User: What is the target, and where does the binder sit on it?

Reply: The target is a zinc-ribbon domain-containing protein, possibly just one domain of it. The site lies mostly on strands, with many aromatic and aliphatic side chains and several charged ones.

User: Here is the target sequence: MFIIWGTRPLTKNFGTTSQALTCRHCNNTSYFNIVSHKIWFTLYFIPIFPIEIERKIECPICEYGYSVKKEQFREILKEEGIGV

And here is the starting design, a 93-residue helical minibinder: NNHDHEDEKEKKLLIEIMMLFIEVVQLVPKAVDNGDVKAARIALSKLEKLYDKLVRALENGYADEEDIPHVYLSIYVAIILYIIVSEALKKNQ

In silico complex, binder last:
């Protein structure tokens, strides 16, 4: 019997903010990406559950941004009308 | 605050689930291919803990809504491995 396991990073883009924000790193004004960065445990290369999760509002140009907590992220998605 | 403590509990639980999966996938070949009764009994104990922790992750709302199907998949995998190891134990004791 041979069981293959590993980890895999997966990024999901939920959309952008409805209001433009000025990035403090690059000084450009843009609609920020609403993203999650997850590391998944895999069996036979199939992601089965996440082991690490970062939720972020990030500049589309330089990827500098704001990590947010789970509850705040949920509120932002609700405010932007984004279903999960 | 409460959010910081809950985030740390979530992270700890997810790591425990990962470690149990890794330990089990290393024990299953020993139990099934080698007829290792000791490995089989340890694997069954760890699979029971794994099942309980996966259910607790769902009950505590630690899984994002989009991830819930994957957590159910993980529970199915734990059940299937439990059955496989149980049958191997029956054959070899």
């Amino acid at each position: 019997m041979f069981i293959i396991w590993g980890t895999r990073p997966l990024t999901k883009n939920f959309g952008t903010t409805s209001q433009a924000l000025t990035c403090r790193h690059c000084n450009n004004t843009s609609y920020f990406n609403i993203v999650s960065h997850k590391i998944w445990f895999t069996l036979y290369f199939i992601p089965i559950f996440p082991i690490e999760i970062e939720r972020k509002i990030e500049c589309p140009i330089c990827e500098y941004g704001y990590s947010v907590k789970k509850e705040q992220f949920r509120e932002i998605l609700k405010e932007e009308g984004i279903g999960v | 605050n409460n959010h910081d403590h809950e985030d740390e509990k979530e992270k700890k639980l997810l790591i425990e689930i990962m470690m149990l999966f890794i330990e089990v996938v290393q024990l299953v070949p020993k139990a099934v291919d080698n007829g290792d009764v000791k490995a089989a009994r340890i694997a069954l104990s760890k699979l029971e803990k794994l099942y309980d922790k996966l259910v607790r992750a769902l009950e505590n709302g630690y899984a994002d809504e989009e991830d819930i199907p994957h957590v159910y998949l993980s529970i199915y995998v734990a059940i299937i491995l439990y059955i496989i190891v149980s049958e191997a134990l029956k054959k070899n004791q």

What kind of evidence is there for each swap in the binder?

Reply: All structures and outcomes here are computed predictions, with no binding measurements behind them. Each mutant is compared with the baseline, meaning the best design so far.

User: What happens with glutamate in place of Asp4?

Reply: Asp4, in the binder's first helix, forms a salt bridge with target Lys69. Predicted binding is about the same. Glutamate keeps that bridge, so either length of acid seems to serve.

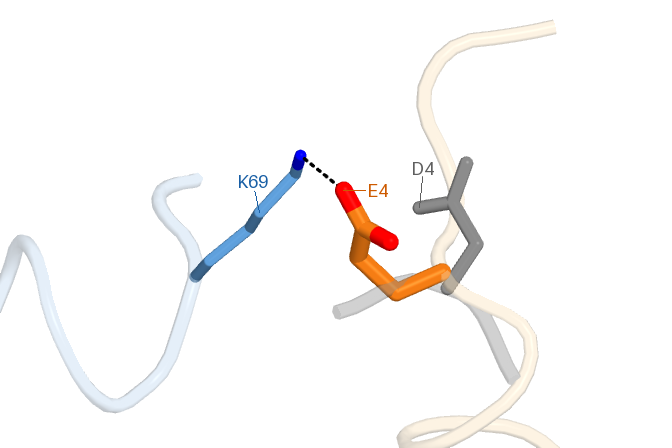
Glutamate (orange) in place of Asp4 (gray), with target Lys69 (blue). These views use one predicted model apiece and draw its polar contacts as dashes; the text goes by what most predictions agree on, which may be fewer bonds.

User: And glutamine in place of Asp67?

Reply: Asp67, in the third helix, pairs with target Lys38 and rests against target Trp40. The mutant shows a large predicted loss. Glutamine gives up both contacts and touches target Pro50 instead, while binder Asp64 loses its bridge to target Lys70. Removing the negative charge beside Lys38 is probably much of the cost.

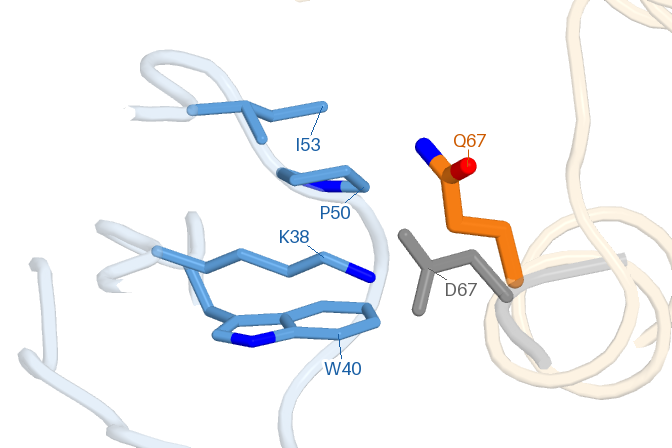
Glutamine in place of Asp67, with target Lys38, Trp40 and Pro50.

User: What about aspartate in place of Glu66?

Reply: Glu66, also in the third helix, bridges to target Lys38 too. The predicted effect is neutral. The shorter acid pairs with target Lys12 instead, apparently an even exchange.

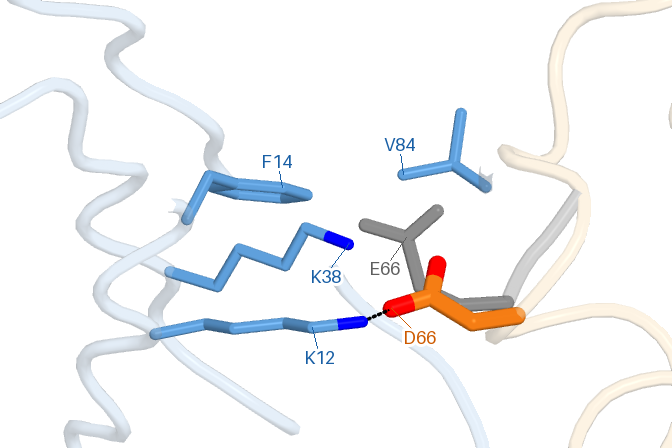
Aspartate in place of Glu66, with target Lys12 and Lys38.

User: How does glutamate in place of Asp67 fare?

Reply: The aspartate contacts target Lys38 and Trp40, and with this swap predicted binding is weaker. Glutamate keeps both partners and reaches target Pro50, though binder Asp64 again parts from target Lys70. Keeping the charge costs less than glutamine does, but the extra methylene may disturb the local fit. Both charge and length seem to matter.

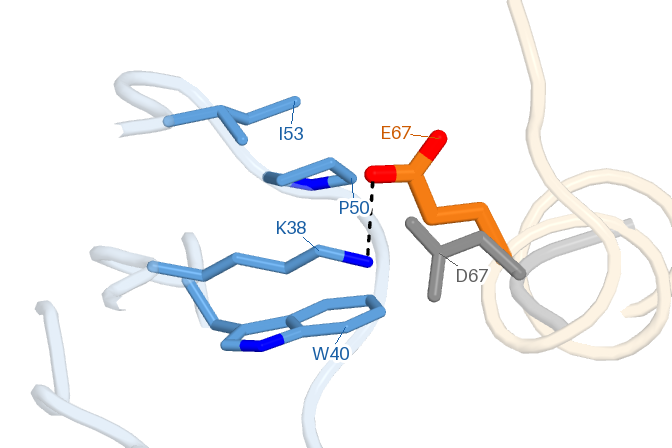
Glutamate in place of Asp67, with target Lys38, Trp40 and Pro50.

User: And aspartate in place of Glu65?

Reply: Glu65, in the third helix, only grazes target Val84. Predicted binding is essentially unchanged. Aspartate finds no consistent partner, and there is probably little to lose here.

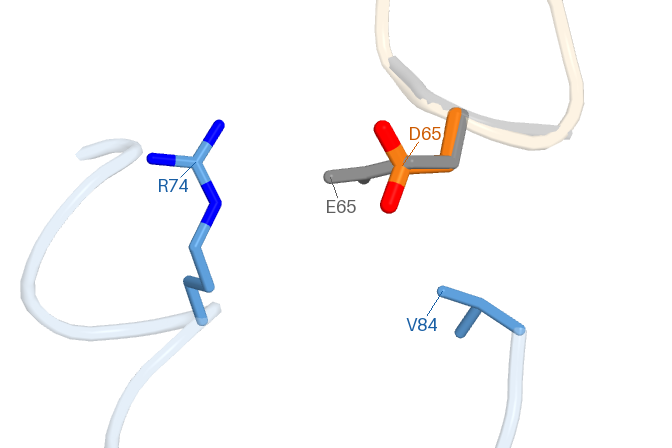
Aspartate in place of Glu65, with target Arg74 and Val84.

User: What does arginine in place of His3 do?

Reply: His3, early in the first helix, lies against target Glu71. There is no clear predicted gain or loss. Arginine keeps the contact and adds a salt bridge to that glutamate. Such pairs often yield little when water competes for the charges, which may apply here.

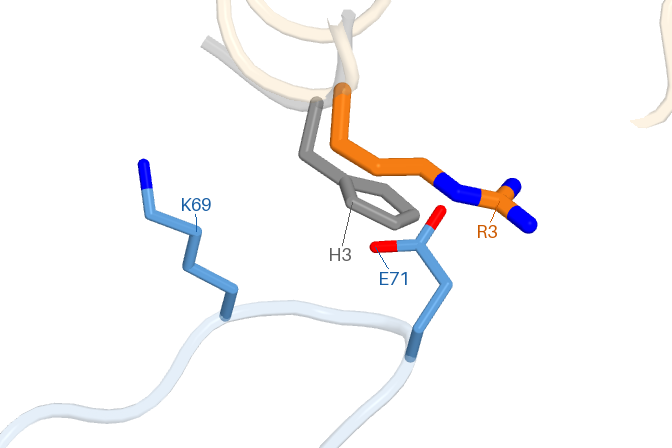
Arginine in place of His3, with target Lys69 and Glu71.

User: What about alanine in place of Met18?

Reply: Met18, in the first helix, sits against target Phe49 and Ile51. Predicted binding stays about level. Alanine reaches only Ile51, but other contacts appear, including binder Leu14 with target Ile53 and a bridge from binder Glu10 to target Arg55. These may offset the lost packing.

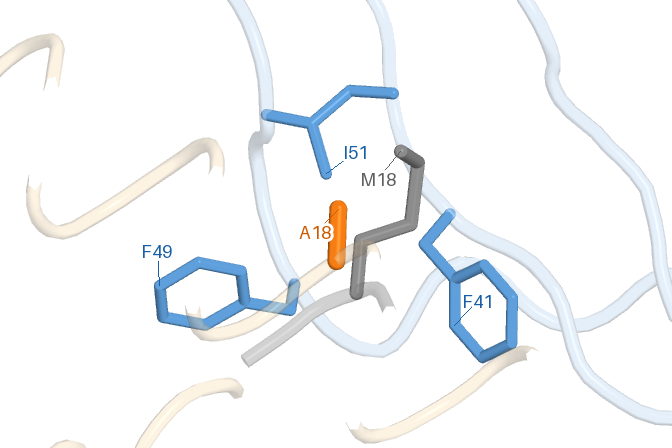
Alanine in place of Met18, with target Phe41, Phe49 and Ile51.

User: And methionine in place of Phe21?

Reply: Phe21, a turn further along, nestles among target Phe41, Leu43, Ile48 and Phe49. The predicted effect is neutral. Methionine holds only the two phenylalanines, while new contacts include binder Val71 with target Phe49 and binder Ile84 with target Met1. A flexible hydrophobic side chain seems an adequate substitute for the ring.

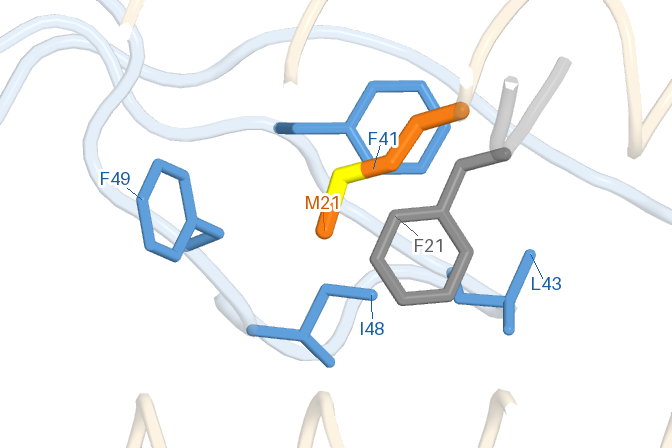
Methionine in place of Phe21, with target Phe41, Leu43, Ile48 and Phe49.

User: How about isoleucine in place of Val25?

Reply: Val25, in the first helix, touches target Ile3 and Trp5. Predicted binding hardly moves. Isoleucine keeps both and adds target Leu43, so there appears to be room for another carbon. Binder Asp64 loses its bridge to target Lys70 here too, suggesting that this bridge is dispensable.

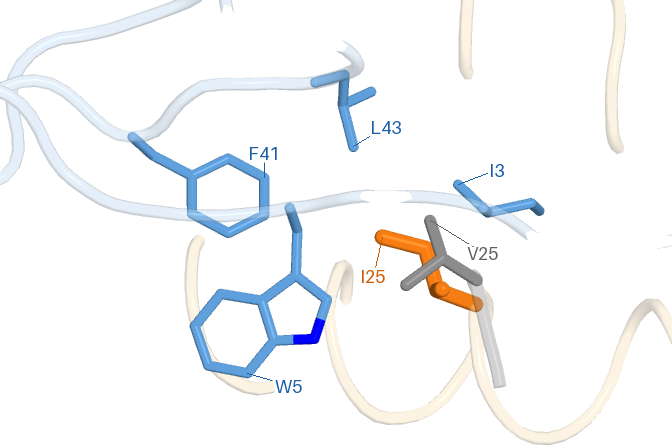
Isoleucine in place of Val25, with target Ile3, Trp5 and Leu43.

User: What happens with histidine in place of Pro29?

Reply: Pro29, late in the first helix, leans on target Ile3. This mutant has weaker predicted binding. Histidine merely brushes target Met1, and binder Phe21, Val25 and Val28 lose touch with target Ile48, Trp5 and Ile3, respectively. The larger, more polar ring probably loosens this whole hydrophobic stretch.

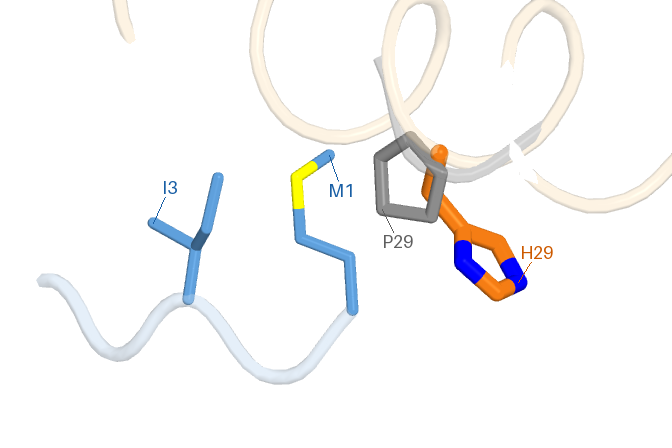
Histidine in place of Pro29, with target Met1 and Ile3.

User: And arginine in place of Ser74?

Reply: Ser74, in the third helix, hydrogen-bonds to the backbone of target Ile48. The predicted effect is strongly negative. The mutant cannot be placed reliably on the target, so its contacts are unknown. Plausibly, a long, charged side chain cannot fit where a small hydroxyl approaches the backbone.

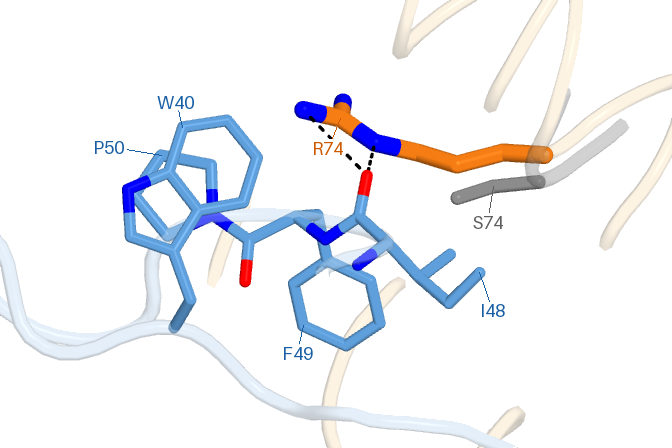
Arginine in place of Ser74, with target Trp40, Ile48, Phe49 and Pro50.

User: What does histidine in place of Glu66 do?

Reply: Glu66 pairs with target Lys38 in the baseline. The swap brings a predicted loss. Histidine makes only glancing contact with target Lys12 and forms no salt bridge. Since aspartate is tolerated, the missing negative charge is the likely cause.

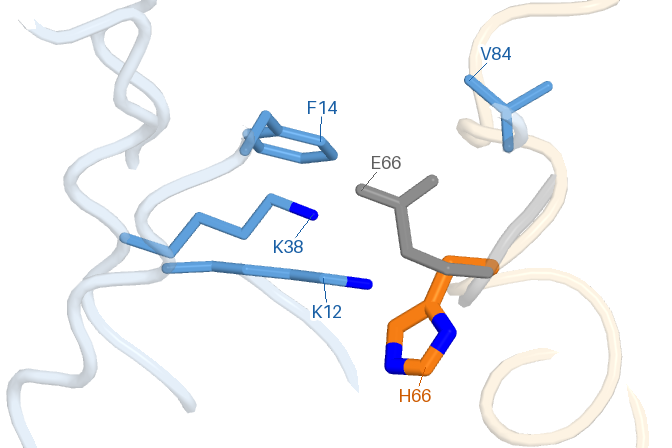
Histidine in place of Glu66, with target Lys12 and Lys38.

User: How does glutamate in place of Val25 fare?

Reply: The valine lies against target Ile3 and Trp5. Predicted binding is weaker. Glutamate still touches both, while binder His70 slips off target Ile48. Holding a charge against nonpolar side chains probably costs hydration without a compensating partner.

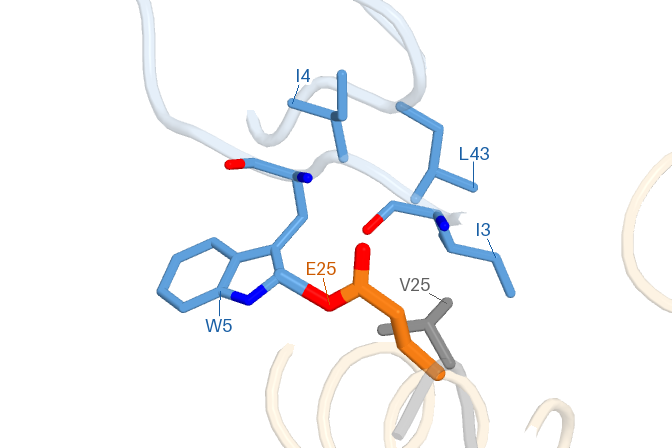
Glutamate in place of Val25, with target Ile3 and Trp5.

User: And tyrosine in place of Val25?

Reply: Starting again from valine's contacts with target Ile3 and Trp5, the predicted effect is negative. Tyrosine keeps them and also reaches target Phe41 and Leu43, so its contacts alone don't explain the result. Its bulk or its hydroxyl may sit poorly in a spot that accepts valine and isoleucine.

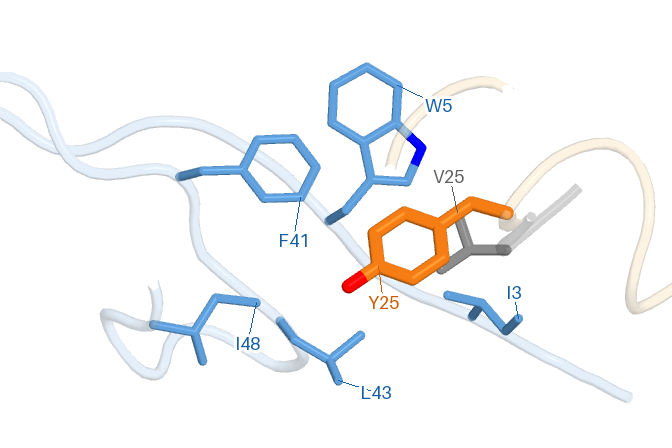
Tyrosine in place of Val25, with target Ile3, Trp5, Phe41 and Leu43.

User: What about phenylalanine in place of Met18?

Reply: The methionine touches target Phe49 and Ile51. Predicted binding is stronger, and this mutant becomes the baseline. The ring keeps Ile51 and meets target Thr7 and Phe41, while binder Val71 picks up target Phe49. Given the neutral result with alanine, methionine probably adds little, whereas a rigid aromatic ring may cover this hydrophobic surface more snugly.

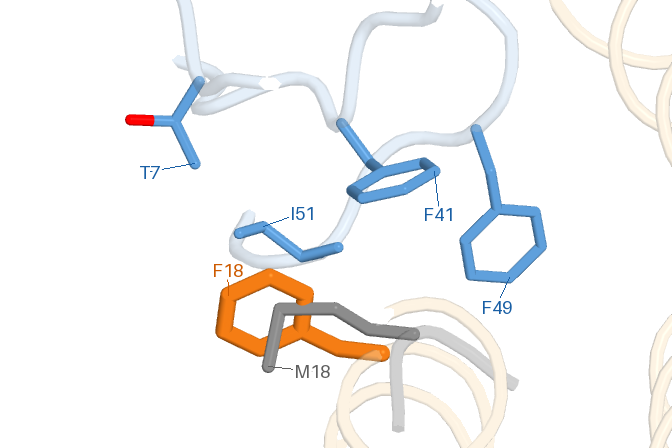
Phenylalanine in place of Met18, with target Thr7, Phe41, Phe49 and Ile51.

User: What happens with glutamate in place of Tyr62?

Reply: Tyr62, in the loop before the third helix, hydrogen-bonds through its backbone to target Lys70. The swap gives a predicted gain and joins Phe18 in the baseline. Glutamate keeps the backbone bond. Among other shifts, binder Gly61 loses its bond to target Lys70, and binder Asp7 gains one to that lysine's backbone. An acid may suit these basic surroundings, but it forms no salt bridge, so the reason is uncertain.

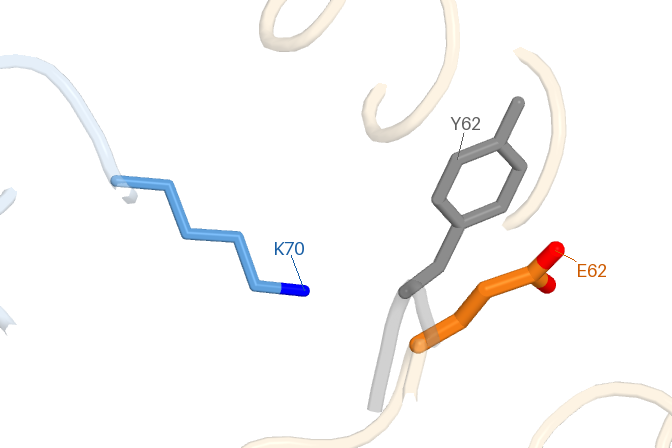
Glutamate in place of Tyr62, with target Lys70.

User: And arginine in place of Asp64?

Reply: Asp64, in the same loop, bridges to target Lys38 and Arg55 in this baseline. Predicted binding is much weaker. Arginine pairs with target Glu52 instead, and binder Asp67 loses contact with target Trp40. The new pairing apparently cannot replace an acid held by two positive residues.

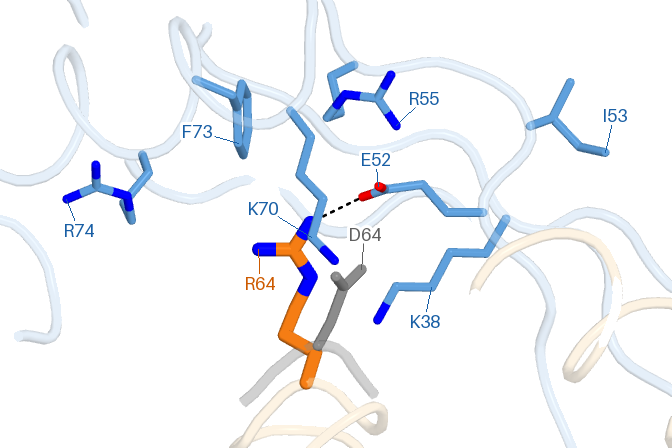
Arginine in place of Asp64, with target Lys38, Glu52 and Arg55.

User: How about arginine in place of Glu66?

Reply: Glu66 now rests on target Phe14 as well as pairing with target Lys38. The result is a predicted loss. Arginine touches target Phe14 and Val84, but gives up the bridge and puts a positive charge near target Lys12. Together with the aspartate and histidine mutants, this points to a preference for an acid.

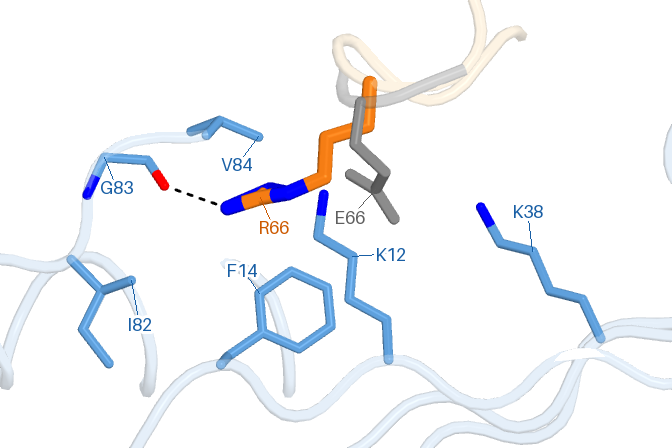
Arginine in place of Glu66, with target Lys12, Phe14, Lys38 and Val84.

User: Which design comes out best overall?

Reply: The one carrying phenylalanine in place of Met18 and glutamate in place of Tyr62. Its predicted binding is much stronger than the starting design's, and its interface is modelled with confidence.

Its sequence is: NNHDHEDEKEKKLLIEIFMLFIEVVQLVPKAVDNGDVKAARIALSKLEKLYDKLVRALENGEADEEDIPHVYLSIYVAIILYIIVSEALKKNQ

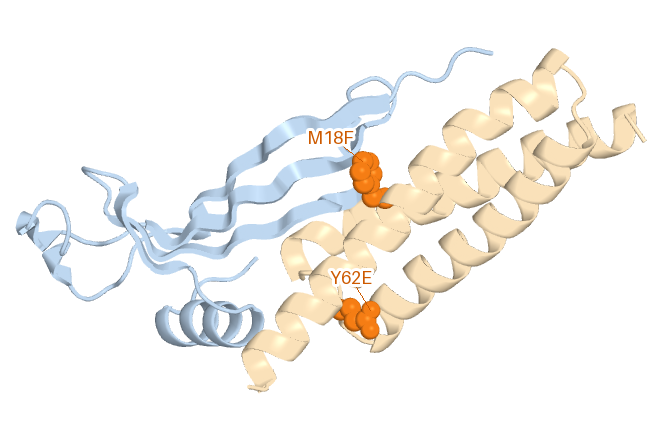
The final complex, with the target pale blue, the binder pale orange, and binder Phe18 and Glu62 as orange spheres.

User: So what does this target want from a binder?

Reply: The predictions favor a hydrophobic face on the binder's first helix, covering target Ile3, Trp5, Phe41, Phe49 and Ile51. On that helix, phenylalanine does best of the residues tried at position 18, and position 21 accepts phenylalanine or methionine. Position 25 suits valine or isoleucine, and position 29 prefers compact proline to histidine.

They also favor acids in the binder's loop and early third helix, facing target Lys38, Arg55 and Lys70. That means glutamate at 62, aspartate at 64, either acid at 66, and specifically the shorter aspartate at 67. Further along, binder Ser74 supplies a small hydrogen-bonding group for the target's backbone.

The changes to avoid are removing or reversing the charges that face target Lys38, putting glutamate or tyrosine at binder position 25, and bringing large polar side chains into positions 29 or 74. Extra contacts alone do not ensure a predicted gain, so each side chain's size and charge should match the surface it meets.